# Fitting a minibinder to a small peptidoglycan-associated lipoprotein

The surface covered by this binder is largely helical, with a tyrosine and several aliphatic side chains set among charged and polar ones, and with loop and strand residues alongside. It belongs to the target, a small peptidoglycan-associated lipoprotein from Bacillales. The binder is a helical miniprotein of 63 residues.

Target sequence: MKLKLGSIFFSMFLLAACSTVDSDALANINLDGEGYHLLFFSDEEKIKLENNYYDVLLDLRKKFPNEMADVILVQSTNKNEKIKKFDVSVYPTLIVIKDGEEKTRIEGKKSKREIMNHLMDAMEKQKTK

Starting binder sequence: PPNEKLRELVEIAKKDPKALGIAAMLEHGKLLYEDELEDYKDDPAVQAEAKALYQEFKAVMNQ

Modelled complex:
């Protein structure tokens, strides 16, 4: 009987201490903030078109880790109001945001060269030979 | 060459499993694996290697 009240409060604190892992990167990011933010809009029905995007993103992460530090995958089912303003209707779509301003977007099936050229231009970098 | 990109992704994941964030890394690994199985459906040695690499990838990502 002595432990009834303490057990209730301990359970409440334990639930709070076992807090859920917040894995929604979109909820935690300020897209209007300083620096580069890359949003990759993915649709499971178009996933076969995404290979070249991933390849280029990984290659550029090696060369430009600061510019490529903030890449967020956004599923087509995501209804977050932060992304509604981008009006994405083509999948895949990759949007580059710099200091809160959309610099470029790449839509649909693209070659690695096309994706690389778009991203290098958006980051104001010379193309790699 | 078969499985080159999947081998490369395994090595990237060992060093930085969050290189694209967890969700995009997992999606890319799955896509590369499925592509190797499809592209080399007539090559059991390539498929066996792809399966082993994908299992290694998943293990690394689940650390």
């Amino acid at each position: 009987m002595k432990l009834k009240l303490g057990s209730i409060f301990f359970s409440m604190f334990l639930l709070a201490a076992c807090s859920t892992v917040d894995s929604d990167a979109l909820a935690n990011i300020n897209l209007d903030g300083e620096g580069y933010h890359l949003l990759f809009f993915s649709d499971e029905e178009k996933i076969k078109l995404e290979n070249n995007y991933y390849d280029v993103l990984l290659d550029l992460r090696k060369k430009f880790p600061n510019e490529m530090a903030d890449v967020i995958l956004v599923q087509s089912t995501n209804k977050n109001e932060k992304i509604k303003k981008f009006d994405v209707s083509v999948y895949p779509t990759l949007i580059v945001i710099k200091d809160g301003e959309e610099k470029t977007r790449i839509e649909g099936k693209k070659s690695k060269r096309e994706i690389m050229n778009h991203l290098m231009d958006a980051m104001e970098k010379q193309k790699t030979k | 060459p078969p499985n080159e990109k999947l081998r490369e992704l395994v090595e990237i994941a060992k060093k930085d499993p969050k290189a694209l964030g967890i969700a995009a890394m997992l999606e890319h690994g799955k896509l590369l694996y499925e592509d190797e199985l499809e592209d080399y459906k007539d090559d059991p040695a390539v498929q066996a290697e792809a399966k082993a690499l994908y299992q290694e990838f998943k293990a690394v990502m689940n650390q």

All structures and binding changes described here are computed, not measured. Each variant is compared with the parent sequence, meaning the best design up to that point, and replaces it only by ranking higher.

## The central face and its flanks

For the A24H variant, predicted binding to the target deteriorates. The binder's A24, in helix 2, only grazes target Y54 and L73, and with histidine there the binder cannot be placed with confidence. A plausible inference is that the space accepts a methyl group but not a ring.

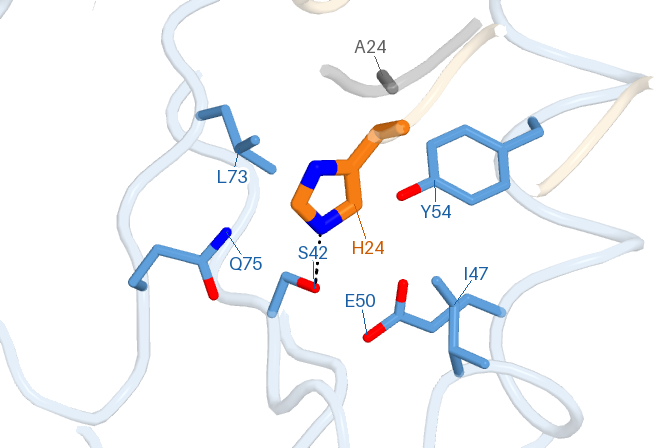
A24H among target S42, I47, E50, Y54, L73 and Q75, with the old side chain in gray, the new one in orange and target residues in blue. Only one of the repeated predictions is pictured each time, with dashes for its possible hydrogen bonds; the text follows the consensus of the predictions, so the two can differ.

Our model estimates that E8I/A24Y diminishes binding. Isoleucine cannot form the salt bridge that E8, in binder helix 1, makes with target K62, and tyrosine again puts a ring at binder position 24. No reliable complex emerges, and either mutation could be responsible.

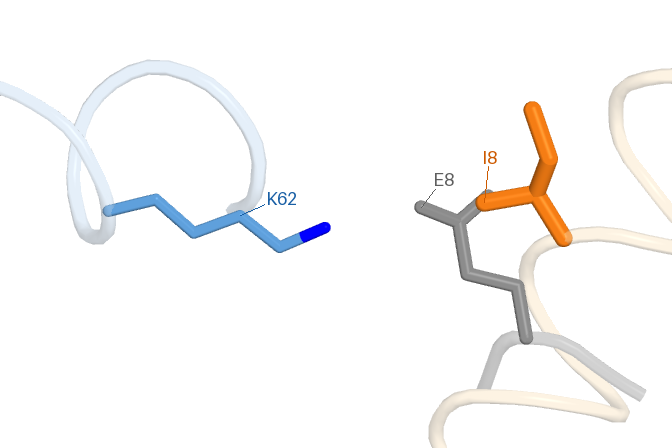
E8I beside target K62, with the variant laid onto the parent's pose.

With A19L, the binder is predicted to hold the target less tightly. Its loop residue A19 makes a backbone hydrogen bond to target R61. Leucine offers the same backbone, so its bulk may be the difficulty, although the variant's placement is too uncertain to tell.

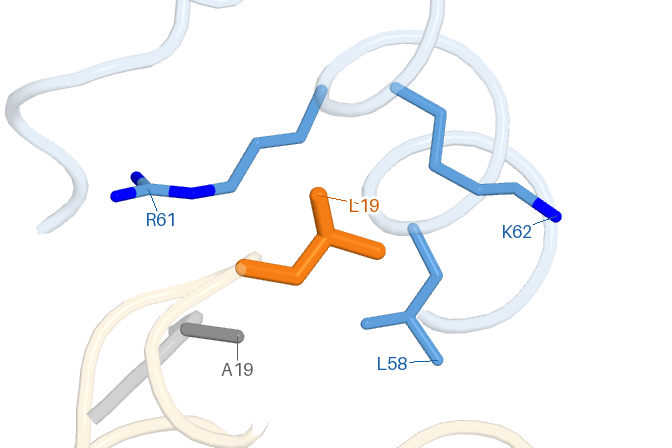
A19L near target L58, R61 and K62.

The expected effect of H28Y/L32T is to weaken binding. In binder helix 2, H28 rests against target Y54 and L32 brushes target N51. The variant enlarges the ring and introduces threonine, which is less suited to a helix than leucine. It yields no dependable pose, and the two effects cannot be separated.

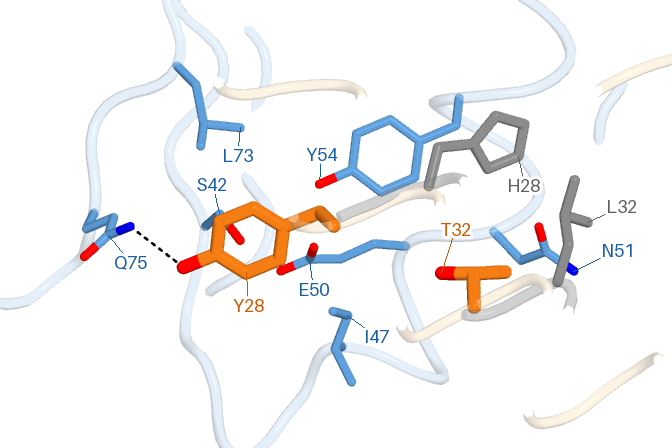
H28Y/L32T with surrounding target residues, including I47, E50, N51 and Y54.

For the H28V/D35L variant, computed binding declines. Valine removes the ring that meets target Y54, while leucine cannot reproduce the salt bridge to target K48 or the hydrogen bond to target N51 made by binder D35. The binder's position is again unresolved, so the starting design remains the parent sequence.

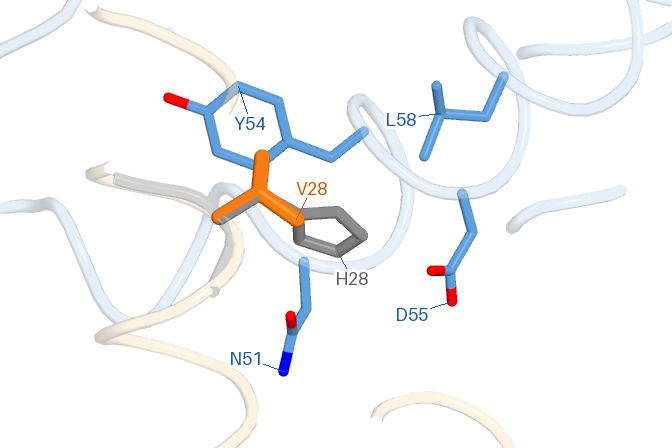
H28V near target N51, Y54, D55 and L58, with the variant laid onto the parent's pose.

## Helix 2 along target I47, E50 and N51

Our model estimates that E34I/D35S boosts binding. Binder E34 has no stable partner, whereas I34 lightly touches target I47. Binder S35 gives up the aspartate's bonds to target K48 and N51 and makes no lasting contact. A nonpolar neighbor may suit target I47, but the contacts do not fully explain the gain. Both mutations are carried forward.

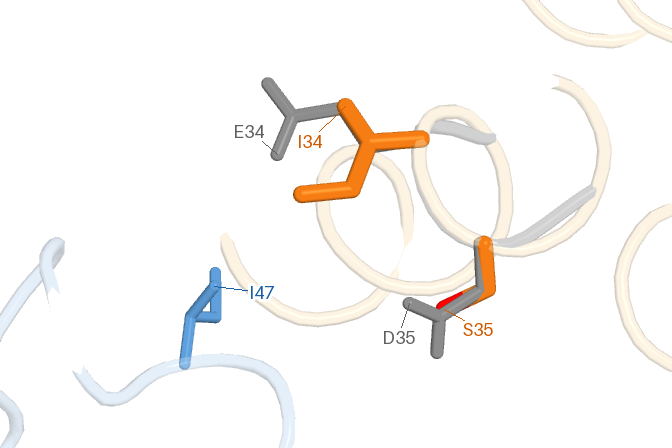
E34I/D35S beside target I47, with the old binder laid onto the new pose.

With L31N/K58M, the modelled binder appears to bind more tightly. Binder L31 lies against target I47, K48, N51 and Y54. Asparagine retains the I47 contact and donates a hydrogen bond to target E50, which a leucine side chain cannot do. Binder position 58, in helix 3, has no steady contact before or after.

The pose also shifts: binder L20 gains a backbone-to-backbone hydrogen bond with target V71, binder A24 settles against that valine, and binder I34 packs against target I47. Location makes L31N the likelier cause, though it is not tested alone. Both mutations join the parent sequence.

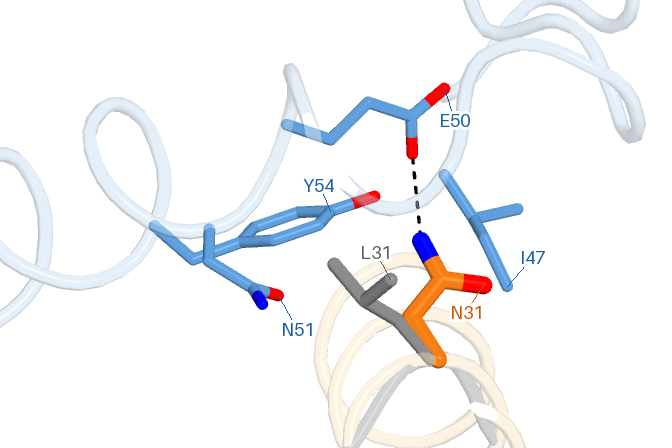
L31N among target I47, E50, N51 and Y54, with the old binder laid onto the new pose.

What H28R/M58Q does to predicted binding is weaken it. Locally, arginine looks attractive: it preserves contact with target Y54 and adds a hydrogen bond to target N51 and a salt bridge to target D55. Binder D16 also pairs with target R61, while binder position 58 remains unengaged. However, binder L20 loses its hydrogen bond to target V71, A24 loses its packing there, and binder E27 loses a hydrogen bond to target Q75. These distant losses may outweigh the gains, and neither mutation is kept.

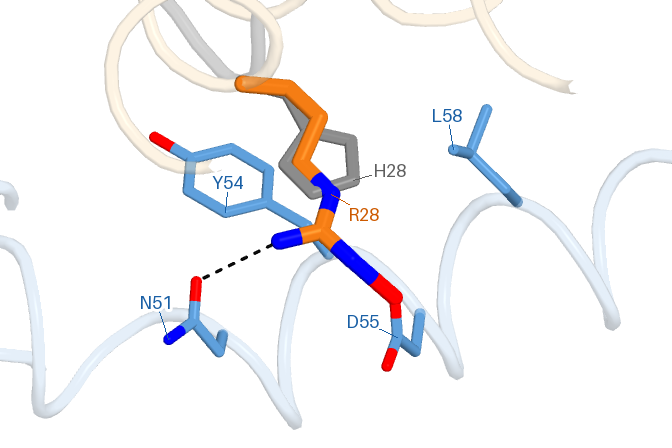
H28R beside target N51, Y54, D55 and L58.

For the L32N variant, binding is expected to deteriorate. Leucine's glancing contact with target N51 becomes a hydrogen bond, and binder H28 gains packing and a hydrogen bond with the same residue. The contacts do not explain the decline. Asparagine is a poorer helix former than leucine, as is the threonine tried earlier, which may be why L32 is preferred.

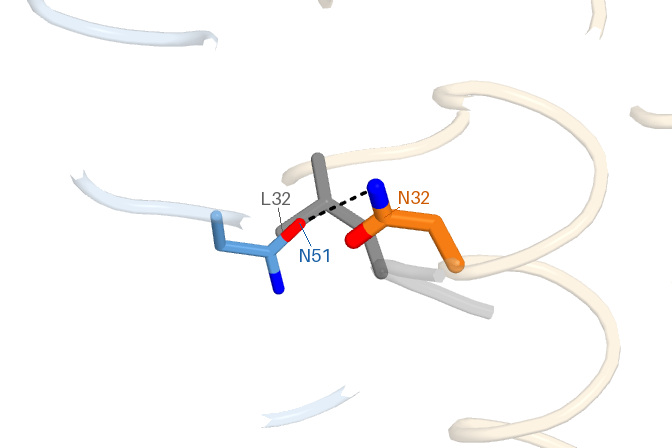
L32N next to target N51.

Our model estimates that E27Q strengthens binding. Binder E27 lies against target L73 and hydrogen bonds to target Q75, but its negative charge is close to target E50. Glutamine has nearly the same shape and keeps both contacts without the charge, suggesting that relief of repulsion is the benefit. Elsewhere, binder K30 gains packing with target L15, and binder A23 loses it with target L73. E27Q is carried forward.

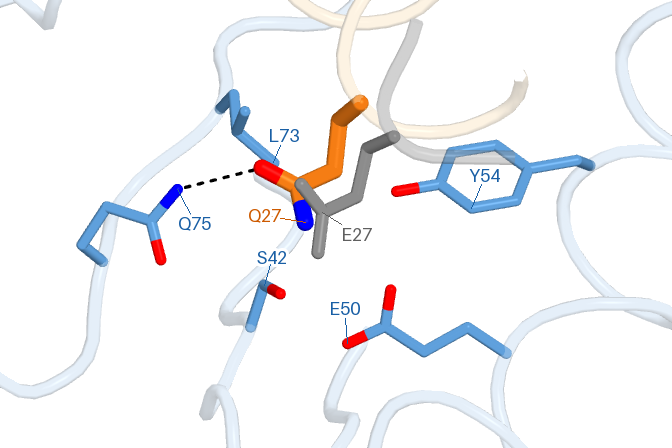
E27Q among target S42, E50, Y54, L73 and Q75.

## The binder loop and the length of helix 2

With L20R, the binder is predicted to bind far less tightly. Its loop residue L20 nestles among target Y54, L57, L58 and V71 and bonds to the V71 backbone. Arginine sustains none of this, presumably because a charged group is poorly accommodated in so nonpolar a site. The pose shifts, bringing binder M25 onto target L58 in place of binder I12 and parting binder A24 from target V71. The parent sequence keeps L20.

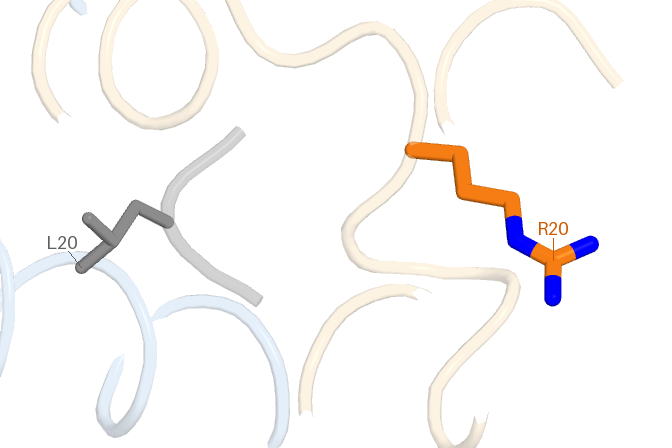
L20R with the old binder laid onto the new pose and no target residue near enough to draw.

The computed effect of D39I is to weaken binding. In the parent sequence, D39 of helix 2 forms a salt bridge with target K48, whereas isoleucine finds no regular partner. Binder A23 regains target L73, and binder K30 loses target L15. The missing charge pair is the simplest explanation, and D39 stays.

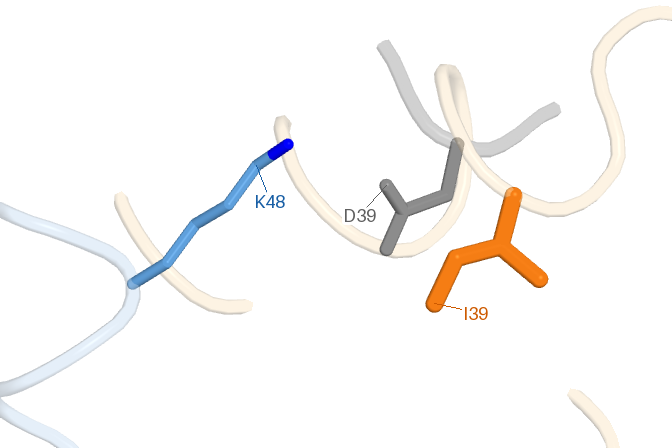
D39I beside target K48.

For the N31M/K51F variant, predicted binding deteriorates sharply. Methionine packs against target E44 and I47 but forfeits the hydrogen bond to target E50. Binder position 51, in helix 3, makes no steady contact with either side chain. The binder also loses its L20 hydrogen bond and A24 packing at target V71, and its K30 contact with target L15. Since leucine at position 31 likewise lacks those V71 links, asparagine may help set the pose, although an effect of K51F cannot be excluded. Both mutations are discarded.

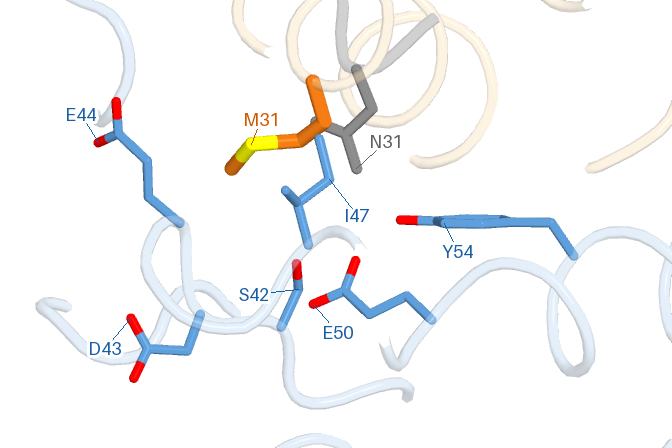
N31M among target S42, D43, E44, I47, E50 and Y54.

Our model estimates that Q27R/D39E greatly diminishes binding. Arginine exchanges the hydrogen bond to target Q75 for one to target S42 and spreads across target I47, Y54 and L73. Binder E39, though still acidic, fails to keep the salt bridge with target K48, suggesting that length matters as well as charge.

Elsewhere, binder D16 pairs with target R61, binder A23 meets target L73, and binder N31 bonds to the target I47 backbone instead of E50. The binder's L20 hydrogen bond and A24 packing at target V71 disappear again. The decline cannot be assigned to one mutation, and neither is retained.

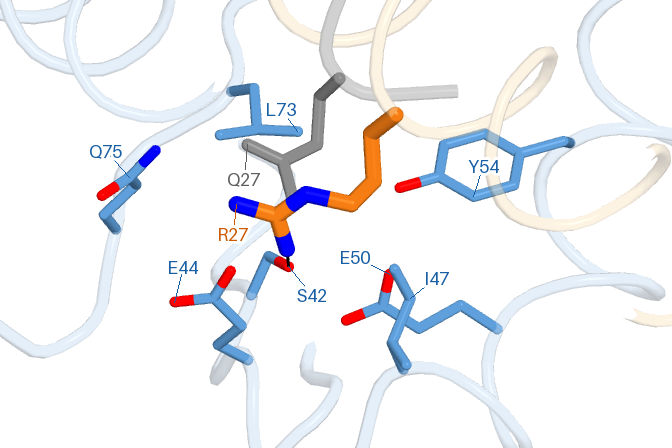
Q27R with neighboring target residues, including S42, I47, Y54, L73 and Q75.

With G21T/Y33H, the binder is expected to bind much less tightly. In the binder loop, G21 only skims target D70, whereas threonine packs against target V71 and bonds to its backbone. Binder H33 loses the tyrosine's faint contact with target S11. The binder also loses its L20 hydrogen bond and A24 packing at target V71, and its K30 contact with target L15, as the pose shifts. Threonine may compete with its neighbors for V71, but Y33H could also contribute. The parent sequence is unchanged.

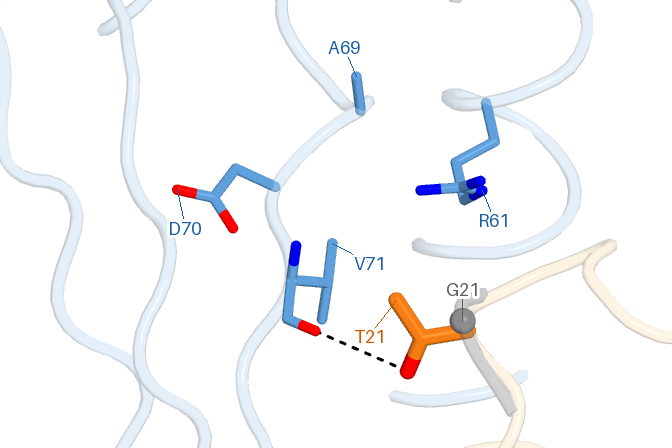
G21T near target R61, A69, D70 and V71.

What H28Y does to predicted binding is strengthen it. Histidine packs against target Y54, while the larger tyrosine also reaches target N51 and L58, probably covering the helical surface more fully. Binder A23 returns to target L73, and binder S35 gains a hydrogen bond to target N51. H28Y is kept. The same mutation ranks worse in H28Y/L32T, which may reflect either the threonine or the different parent sequence: a poor pair does not rule out each of its members.

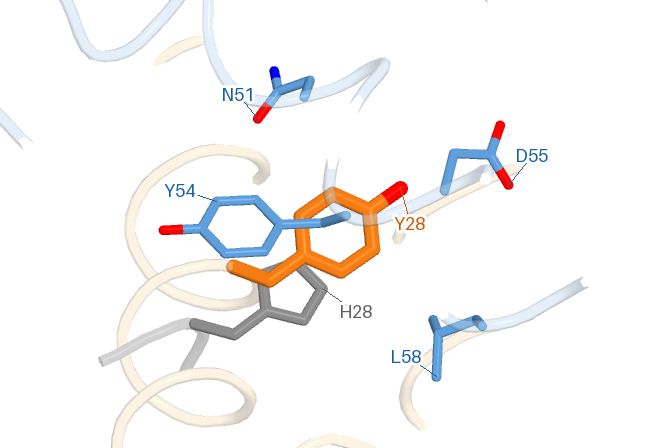
H28Y beside target N51, Y54, D55 and L58.

## The interface as a whole

The best design carries E27Q/H28Y/L31N/E34I/D35S/K58M. It ranks far above the starting design, and its interface is predicted with confidence.

Final binder sequence: PPNEKLRELVEIAKKDPKALGIAAMLQYGKNLYISELEDYKDDPAVQAEAKALYQEFMAVMNQ

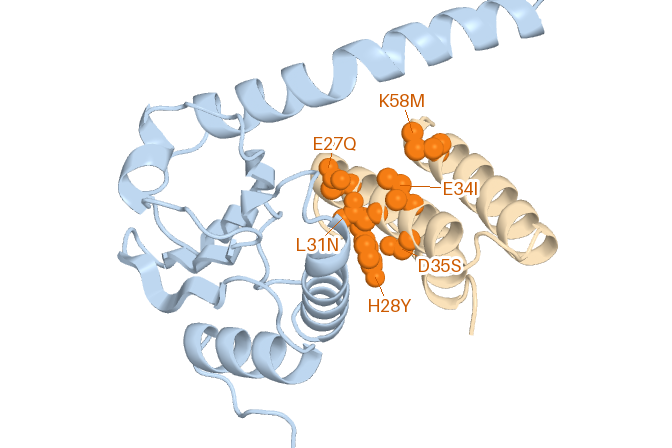
The whole final complex, with the target in pale blue, the binder in pale orange and side chains that differ from the start as orange spheres.

The predictions favor a nonpolar center. Leucine at binder position 20 sits among target Y54, L57, L58 and V71, supported by binder I12 against target L58 and tyrosine at position 28 across target N51, Y54 and L58. Small alanines at binder positions 23 and 24 fit against target L73 and V71. The L20 backbone bond and A24 packing at target V71 seem especially worth preserving, since both vanish in every variant with a large predicted decline.

Around this center, the predictions favor neutral amides on the binder: glutamine at 27 for target Q75 and asparagine at 31 for target I47 and E50. Farther along helix 2, the jointly introduced I34 and S35 meet target I47 and N51, while the binder's acidic E38 and D39 pair with target K48.

The predictions disfavor arginine at binder position 20, bulk at 19 or 24, a negative charge at 27, and replacement of L32 by asparagine or D39 by isoleucine. Paired mutations also suggest caution with threonine at 21, arginine at 27 or 28, and methionine at 31, whose new local contacts come with a poorer modelled fit at target V71.